The target is a DUF2190 family protein from a Candidatus Woesearchaeota archaeon.

Target sequence: MAIITSYPVVQPEKGDYLIGSKIDNTGGQVNPTKNFTVESVVNVVFSGLPKYQDNAAALAGGLAVGQQYQTNGLGAAPLNVAGIVMIVQ

Starting antibody Fv, with heavy (HC) and light (LC) chains each numbered sequentially: VH: QVQLKQSDAELVKPGASVKISCKASGYTSSTAVDHWVKQKPEQGLDWIGYILLEDGITKYNEKFKDKVTLTADKSSSTASMHLNSLTSEDSAVYFCKRQIQGLQYWGQGTTLTVSS VL: DILMTQSHKFMSTSVGDRVSITCKASQDVQYMVAWYQQKPGRSPKVLIYSASNRYTGVPDRFTGSGSGTDFTLTISNVQSEDLTDYFCQQTFDSPQTFGVGTKLELK

Predicted starting complex, target first:
């Protein structure tokens, strides 16, 4: 395994790969090391941002103060637009 | 160590009202949400609603809206559920669940028996 | 209201087995599902939050998976103390509905 700090720091592009382990929950792990595209990692992160109507709903949904969510469009104005990134207060 | 204590079991008559309390200890000032859950024997869990202790914001399951009122006292870390116009359908175990900074704590449950 | 369906009310198993309990949401709930264990006469105990995150102190034989509408709690190497009730709950939207539960029994 190479020491990661020995590589130059560069700006990634969508099609670049990150190397990692793919977890298999069926019990067998053969050759878990896989490449992930930068785009695929970003899509997982973005699709994973929880959706809540407002701060109270986010707290009640299990988020802690300081965690992030996006609005689902069902809140009162001005939070009646989906996709607004919010920080739980 | 956070601990939740619910009020003792109640035996009441139809038409009465009851207050079930849930007091937390072992945590300091933080945003907390108190949820209430109903469980009848051999049935699933029904989510009743929540109250935010900081500012008293509530949300109710529509099926309990006319039955339940949630209140909170931030200074004593106590949430309470008031049940009105009791019938035999209200006989159940009621749990409070307190969320504190993303962690969950459950009360021991309060058995309510409505019997004539 | 979001319906959480646990298709099996009862499941038979043996100590040492692997068992999977399923839960289906009536609409997309992202990963906002929790799994609970409940022993008779006791409060629910959270096992899994956010579909796949094991709660503090929960043995690693308990594994949660899924997102969207299909969720699974898997218990590997079932122990005798695991023969009890399991519930899923969505925390995506109010009312934060529960599945009806699955009782794990000795075969």
């Amino acid at each position: 395994m190479a020491i990661i700090t020995s590589y130059p720091v560069v700006q990634p592009e969508k099609g670049d790969y990150l190397i990692g382990s793919k977890i298999d929950n069926t019990g067998g792990q053969v050759n878990p090391t896989k490449n992930f595209t930068v785009e695929s990692v970003v899509n997982v992160v973005f699709s994973g941002l929880p959706k809540y109507q407002d701060n109270a709903a986010a707290l009640a949904g299990g988020l802690a103060v300081g965690q992030q969510y996006q609005t689902n469009g069902l809140g009162a104005a001005p939070l009646n637009v989906a996709g607004i990134v919010m920080i739980v207060q | 160590q956070v601990q939740l204590k619910q009020s003792d079991a109640e035996l009441v008559k139809p038409g009465a009202s009851v207050k079930i309390s849930c007091k937390a200890s072992g945590y300091t000032s933080s945003t907390a949400v108190d949820h209430w859950v109903k469980q009848k024997p051999e049935q699933g869990l029904d989510w009743i609603g929540y109250i935010l202790l900081e500012d008293g914001i509530t949300k109710y399951n529509e099926k309990f809206k006319d039955k339940v009122t949630l209140t909170a006292d931030k200074s004593s870390s106590t949430a309470s559920m008031h049940l009105n116009s009791l019938t035999s359908e209200d006989s159940a175990v009621y749990f409070c669940k307190r969320q504190i900074q993303g962690l969950q704590y459950w009360g021991q449950g309060t058995t309510l028996t409505v019997s004539s | 209201d979001i319906l959480m369906t646990q298709s099996h009310k009862f499941m038979s198993t043996s100590v040492g087995d692997r068992v999977s309990i399923t839960c289906k949401a009536s609409q997309d709930v992202q990963y906002m599902v929790a799994w609970y264990q409940q022993k008779p006469g006791r409060s629910p105990k959270v096992l899994i939050y956010s579909a796949s995150n094991r709660y503090t102190g929960v043995p690693d034989r308990f594994t949660g998976s899924g997102s969207g509408t299909d969720f699974t709690l898997t218990i590997s190497n079932v122990q005798s103390e695991d023969l009890t009730d399991y519930f899923c709950q969505q925390t995506f939207d109010s009312p934060q509905t529960f599945g009806v539960g699955t009782k794990l029994e000795l075969k």

Every structure and effect described here comes from computed models, not from measurement.

Where does the mutant HC Q99G with LC F92G belong: stronger binder, weaker binder or no change?

Prediction: Much weaker, so the starting design remains the current lead. HC Gln99 in CDR-H3 hydrogen-bonds to the backbone of target Leu59, while LC Phe92 in CDR-L3 grazes target Lys51 and Tyr52. The mutant cannot be placed reliably on the target. Glycine removes both side chains and may loosen both loops.

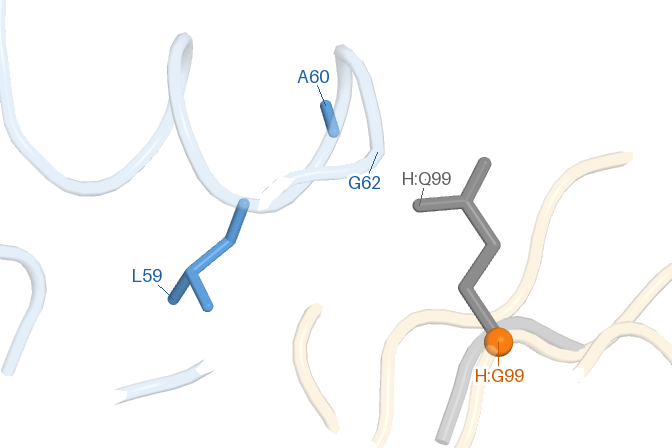
HC Q99G overlaid on the earlier design's pose, with the old side chain gray, the new residue orange and target Leu59, Ala60 and Gly62 blue. Here and below, any dashes link polar atoms that lie close in one sampled model; some don't hold up in repeat predictions, and the text doesn't count them.

True or false: LC M32L with LC Y55H strengthens binding.

Prediction: True, binding improves, and this mutant becomes the current lead. In CDR-L1, LC Met32 rests against target Pro50 and Tyr52, whereas leucine keeps only Pro50. LC position 55 in CDR-L2 makes no lasting contact as either tyrosine or histidine. The contacts do not explain the gain.

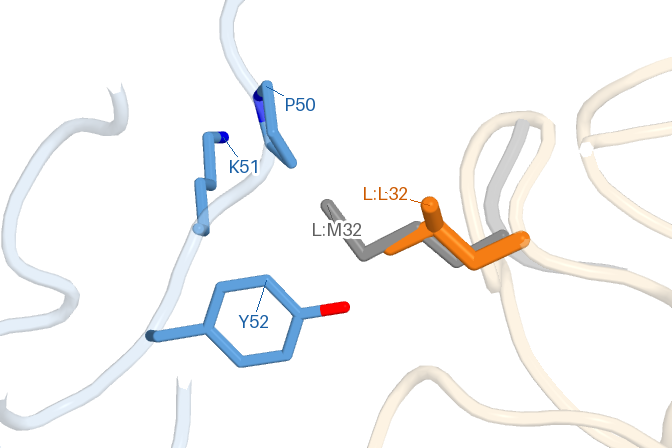
LC M32L beside target Pro50, Lys51 and Tyr52.

Is HC V33P with HC G102D an upgrade over the current lead?

Prediction: No, it is a large downgrade, with no dependable bound structure. HC Val33 in CDR-H1 sits against target Leu59 and Ala60, and HC Gly102 in CDR-H3 skims target Gly62 and Ala64. Proline may distort the first loop, while aspartate may crowd an uncharged surface with a charged group.

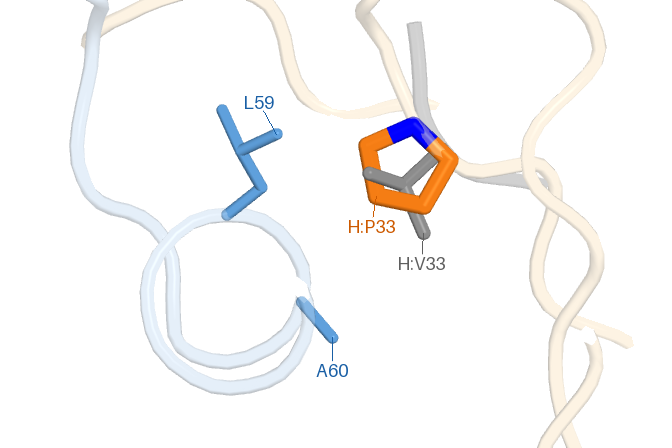
HC V33P overlaid on the earlier design's pose, near target Leu59 and Ala60.

How does LC T91I with LC F92Q change affinity?

Prediction: It probably lowers it. In the current lead, the backbone of LC Thr91 hydrogen-bonds to target Tyr52, which LC Phe92 also brushes, along with Lys51. The mutant's position on the target is uncertain. Isoleucine's extra bulk and missing hydroxyl could unsettle CDR-L3, but its effect cannot be separated from that of the glutamine.

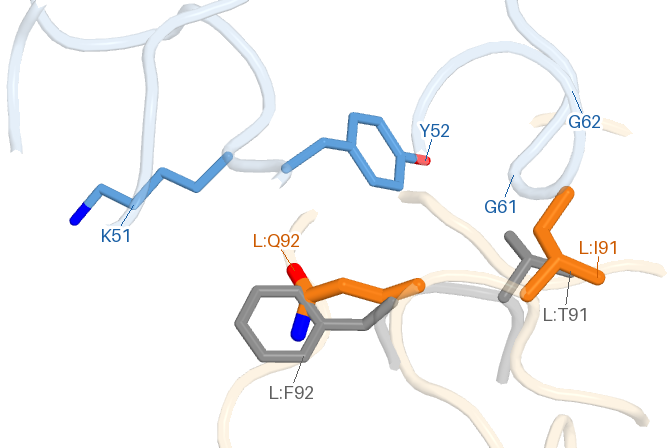
LC T91I and F92Q with target Lys51, Tyr52, Gly61 and Gly62.

Does HC Y50L with LC Y31W weaken binding?

Prediction: Yes, greatly, and no convincing complex emerges. HC Tyr50 in CDR-H2 lies against Ala60 in a target helix, and LC Tyr31 in CDR-L1 lightly touches target Gly48 and Pro50. Leucine may cover the small alanine less well than a flat ring does, and tryptophan may be too large for its spot.

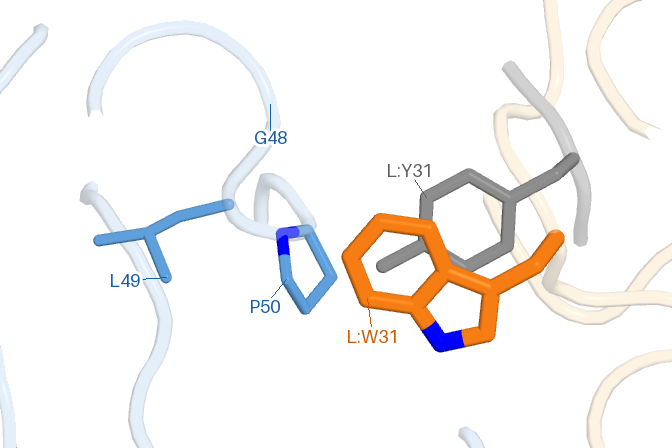
LC Y31W near target Gly48, Leu49 and Pro50.

Is LC Y31A with LC F92L a stronger binder, a weaker one or unchanged?

Prediction: A weaker binder. LC Ala31 gives up the tyrosine's light contact with target Gly48 and Pro50, while LC Leu92 grazes target Lys51 and Tyr52 as phenylalanine does. LC Gln30 loses its hydrogen bond to the target Leu49 backbone and its packing with Pro50, and HC Ile57 leaves target Ala56. New contact between HC Gln101 and target Ala64 apparently fails to compensate.

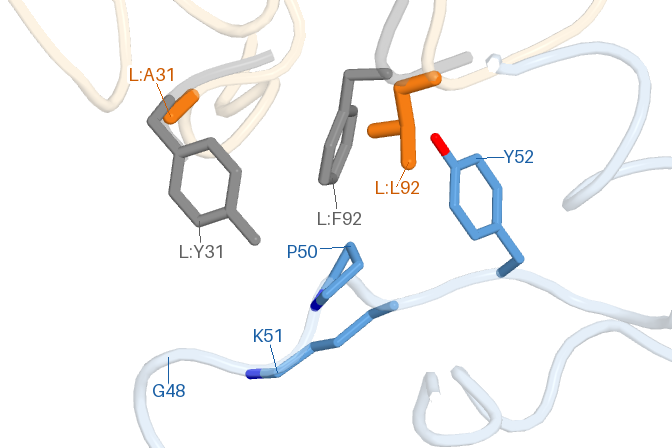
LC F92L and Y31A with target Gly48, Pro50, Lys51 and Tyr52.

True or false: HC T31N with LC Q30S improves binding.

Prediction: False; binding gets weaker. HC Thr31 in CDR-H1 leans on target Val65. LC Gln30 in CDR-L1 hydrogen-bonds to the backbone of target Leu49 and Lys51 and lies along Pro50 and Lys51. Asparagine lacks threonine's methyl group and serine has less reach than glutamine, but the mutant's placement is too uncertain to show which matters.

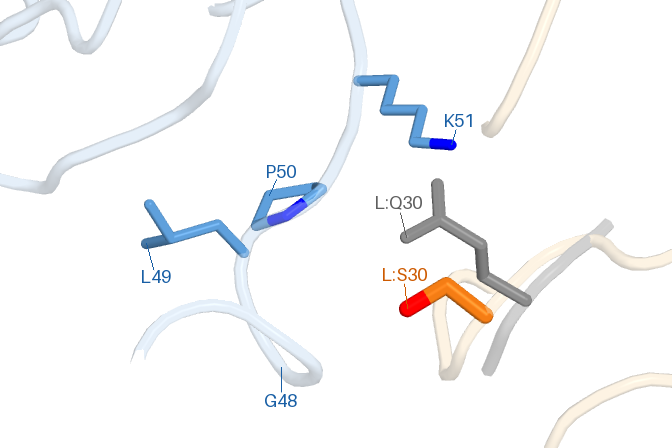
LC Q30S beside target Gly48, Leu49, Pro50 and Lys51.

Does HC T31L with LC Q30S upgrade the current lead?

Prediction: No, it is a downgrade, again without a trustworthy complex. Leucine should suit target Val65 chemically, but it is bulkier than HC Thr31. With both a polar and a greasy replacement faring poorly there, the shared loss of LC Gln30 and its hydrogen bonds is a plausible cause, though not an isolated one.

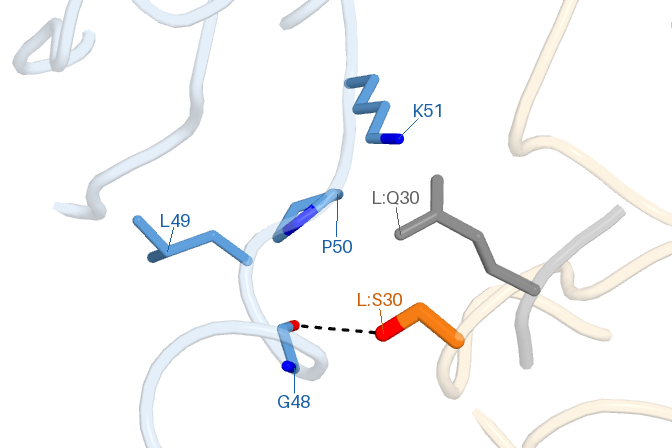
LC Q30S facing target Gly48, Leu49, Pro50 and Lys51.

What does HC I100N with LC Q30N do to affinity?

Prediction: It probably lowers it. HC position 100 in CDR-H3 has no persistent target contact before or after. The shorter LC Asn30 hydrogen-bonds to the target Gly48 backbone, giving up glutamine's contacts with Leu49, Pro50 and Lys51. Elsewhere, HC Thr31 moves from target Val65 to Leu59, HC Tyr50 bonds to the target Ala57 backbone, and HC Gln101 meets target Ala64. The CDR-L1 losses may outweigh these gains.

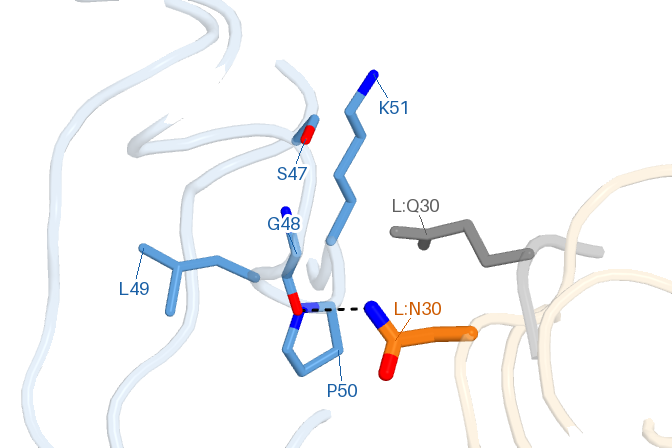
LC Q30N with target Ser47, Gly48, Leu49, Pro50 and Lys51.

Does HC Q99S with LC Q30S weaken binding?

Prediction: Yes, it does, and the mutant finds no well-defined position. In the current lead, HC Gln99 only skims the target from Leu59 to Gly62, whereas LC Gln30 bonds to the backbone of target Leu49 and Lys51. The LC mutation therefore seems to put more at risk, although either serine could contribute.

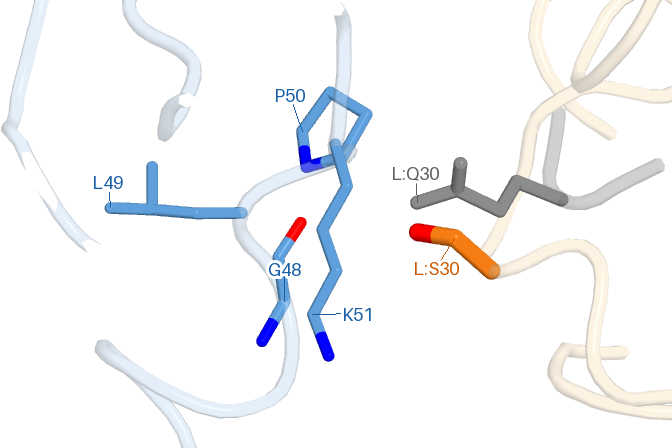
LC Q30S near target Gly48, Leu49, Pro50 and Lys51.

Which bin fits HC T31S with LC L32M: stronger, weaker or no change?

Prediction: Essentially no change, so the current lead stays. Without threonine's methyl group, HC Ser31 only brushes target Val65 and Leu59. Restoring LC Met32 adds contact with target Tyr52 to that with Pro50. The effects may cancel, or both positions may simply tolerate conservative swaps.

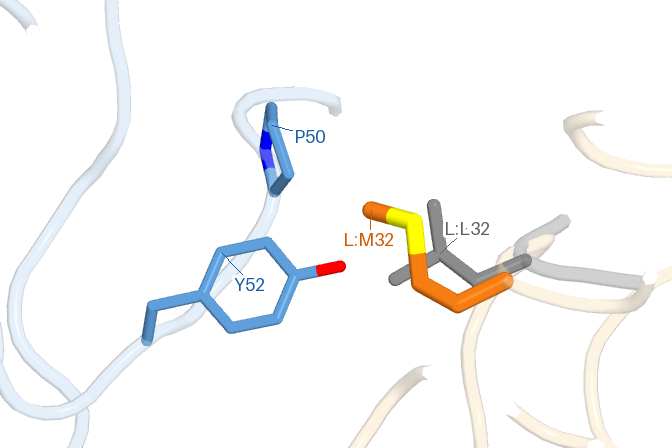
LC L32M against target Pro50 and Tyr52.

True or false: HC T31W with LC F92E strengthens binding.

Prediction: False; binding gets far weaker, and the bound arrangement is unresolved. Tryptophan may be too bulky for the place where HC Thr31 meets target Val65. Glutamate in place of LC Phe92 might seem a match for nearby target Lys51, but a charge is costly to bury unless well paired.

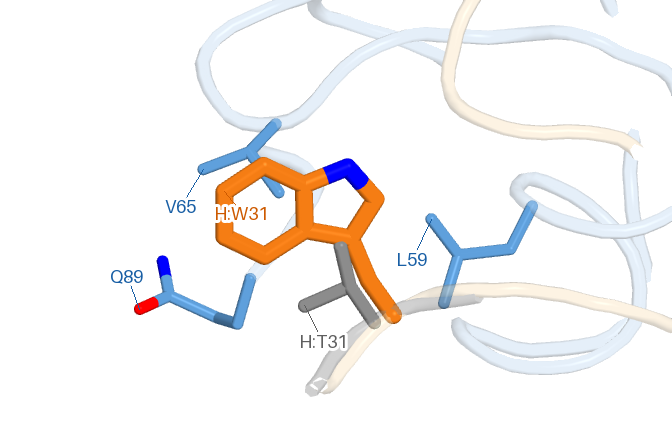
HC T31W near target Leu59, Val65 and Gln89.

Is HC Q101N with LC Q30S an upgrade?

Prediction: No, it is a downgrade. In CDR-H3, HC Gln101 just reaches target Ala64 and Val65, whereas asparagine settles against Ala64 and hydrogen-bonds to the Val65 backbone. HC Thr31 also gains target Leu59, and LC Tyr31 gains target Leu63. However, LC Ser30 trades glutamine's hold on target Leu49, Pro50 and Lys51 for a bond to the Gly48 backbone, which may cost more than the rest supplies.

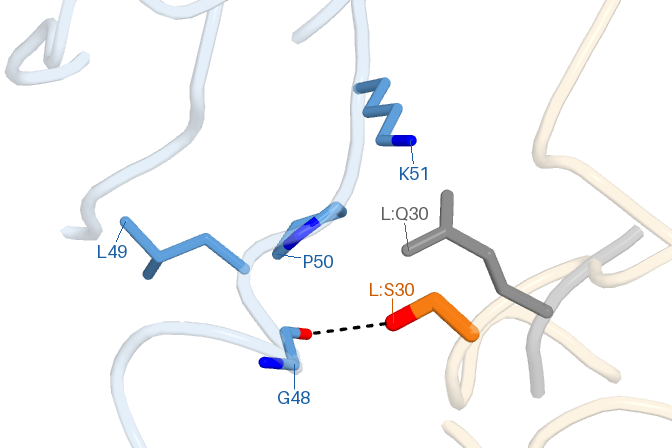
LC Q30S alongside target Gly48, Leu49, Pro50 and Lys51.

How does HC Y50E with HC Q99A affect affinity?

Prediction: It probably lowers it sharply, leaving no credible complex. Glutamate replaces the HC Tyr50 ring with a charge beside target Ala60, whose methyl group offers it no partner. Alanine removes an HC Gln99 side chain that only grazes target Leu59 through Gly62. Both mutants lacking HC Tyr50 fare very poorly, suggesting that the ring matters.

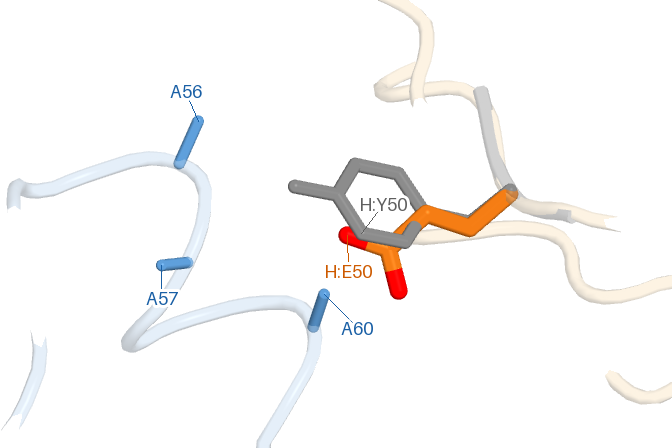
HC Y50E overlaid on the earlier design's pose, near target Ala56, Ala57 and Ala60.

Does HC L52I with LC F92W weaken binding?

Prediction: Yes, and the mutant's placement is unclear. HC Leu52 in CDR-H2 rests on Ala56 in the target helix. Isoleucine is similarly greasy but branches closer to the backbone, which may spoil the fit. Tryptophan at LC position 92 could instead crowd target Lys51 and Tyr52.

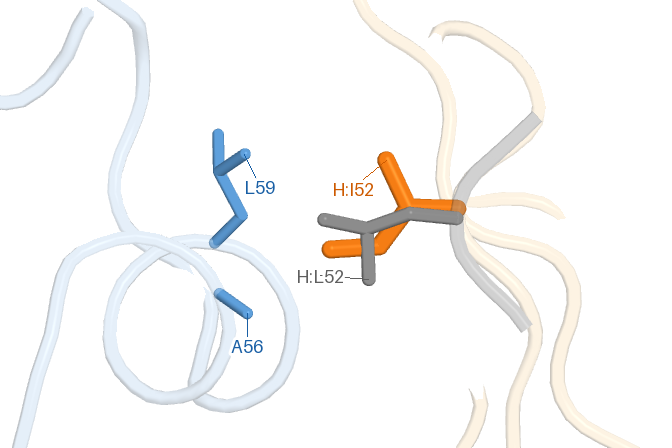
HC L52I beside target Ala56 and Leu59.

Does HC Q99A with HC Q101N sort as stronger, weaker or unchanged?

Prediction: A stronger binder, and it becomes the current lead. HC Ala99 brushes only target Leu59, where glutamine skims Leu59 through Gly62, and HC Asn101 keeps a light touch on target Ala64 but not Val65. HC Thr31 gains packing with target Leu59. Smaller CDR-H3 side chains may let the heavy chain seat better, though the contacts explain little. Tolerance of Q99A here points to HC Y50E as the likelier problem in their earlier pairing.

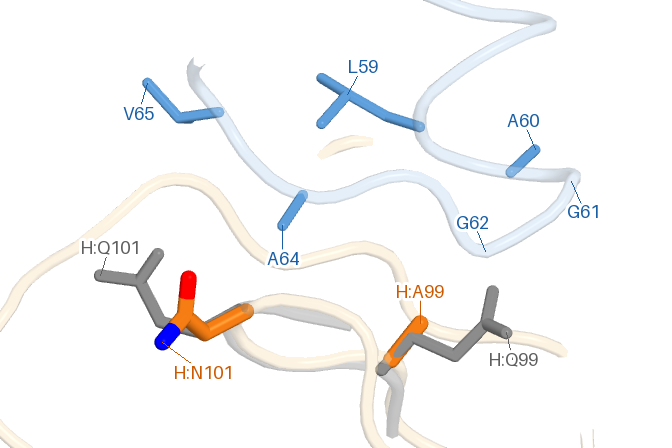
HC Q99A and Q101N with target Leu59, Ala60, Gly61, Gly62, Ala64 and Val65.

True or false: LC Q30S with LC F92Q strengthens binding.

Prediction: True, binding improves, making this mutant the current lead. LC Ser30 bonds to the target Gly48 backbone and keeps Pro50, releasing Leu49 and Lys51. LC Gln92 takes up the hydrogen bond to the target Lys51 backbone and lies firmly against Lys51 and Tyr52, which phenylalanine only grazes. LC Tyr31 gains packing with target Pro50, while HC Asn101 presses on target Ala64 and bonds to the Val65 backbone.

Each mutation appears earlier in mutants predicted to be weaker. Together they may work because one glutamine takes over from the other at target Lys51, though the altered CDR-H3 could also help.

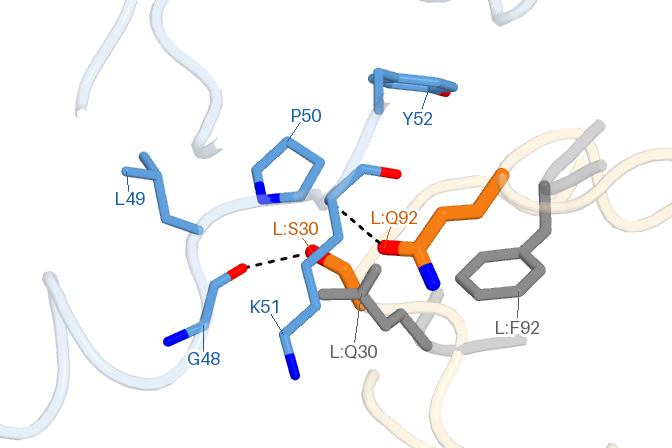
LC Q30S and F92Q with target Gly48, Leu49, Pro50, Lys51 and Tyr52.

Is HC L52Q with HC G102N an upgrade over the current lead?

Prediction: No, it is a steep downgrade, with no reliable bound structure. Glutamine puts a polar group where HC Leu52 covers target Ala56. Asparagine adds bulk where HC Gly102 passes close to target Gly62, Leu63 and Ala64. Both mutants that replace this glycine fare very poorly, so space may be tight, although each carries another mutation.

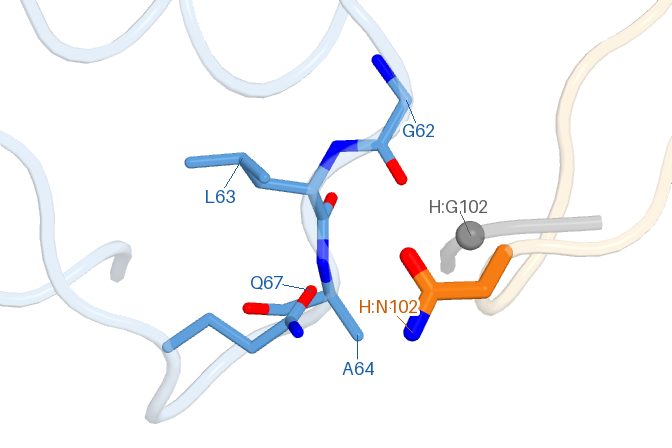
HC G102N overlaid on the earlier design's pose, near target Gly62, Leu63, Ala64 and Gln67.

The best design overall carries HC Q99A and Q101N with LC Q30S, M32L, Y55H and F92Q. It is predicted to bind far better than the start, with moderate confidence in its modelled interface.

Final sequence: VH: QVQLKQSDAELVKPGASVKISCKASGYTSSTAVDHWVKQKPEQGLDWIGYILLEDGITKYNEKFKDKVTLTADKSSSTASMHLNSLTSEDSAVYFCKRAINGLQYWGQGTTLTVSS VL: DILMTQSHKFMSTSVGDRVSITCKASQDVSYLVAWYQQKPGRSPKVLIYSASNRHTGVPDRFTGSGSGTDFTLTISNVQSEDLTDYFCQQTQDSPQTFGVGTKLELK

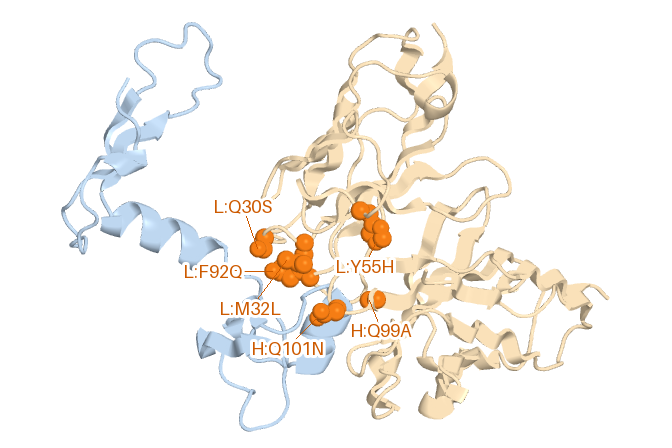
The whole final complex, with the target pale blue, the binder pale orange and side chains that differ from the start as orange spheres.

What does this target want from a binder?

The predictions favor close, largely nonpolar cover for the target helix at Ala56, Leu59 and Ala60, supplied by HC Thr31, Val33, Tyr50, Leu52 and Ile57. Around that cover, they favor uncharged polar groups that reach the target's backbone: HC His35 and LC Gln96 at Ala60, LC Thr91 at Gly61, and HC Asn101 at Val65. CDR-H3 does best with compact residues, namely HC Ala99, Asn101 and Gly102.

At the target's Pro50 to Tyr52 loop, the predictions favor packing from LC Tyr31 and from leucine or methionine at LC position 32, along with the backbone of LC Thr91 bonding to Tyr52. A glutamine that reaches the target Lys51 backbone also seems valuable, from LC position 30 or, in the best design, from LC position 92 with serine at 30.

They disfavor shortening LC Gln30 without replacing that bond, introducing tryptophans or acidic residues at the positions tried, and disturbing HC Val33, Tyr50, Leu52 or Gly102. Because every mutant pairs two mutations, these preferences for individual positions remain inferences.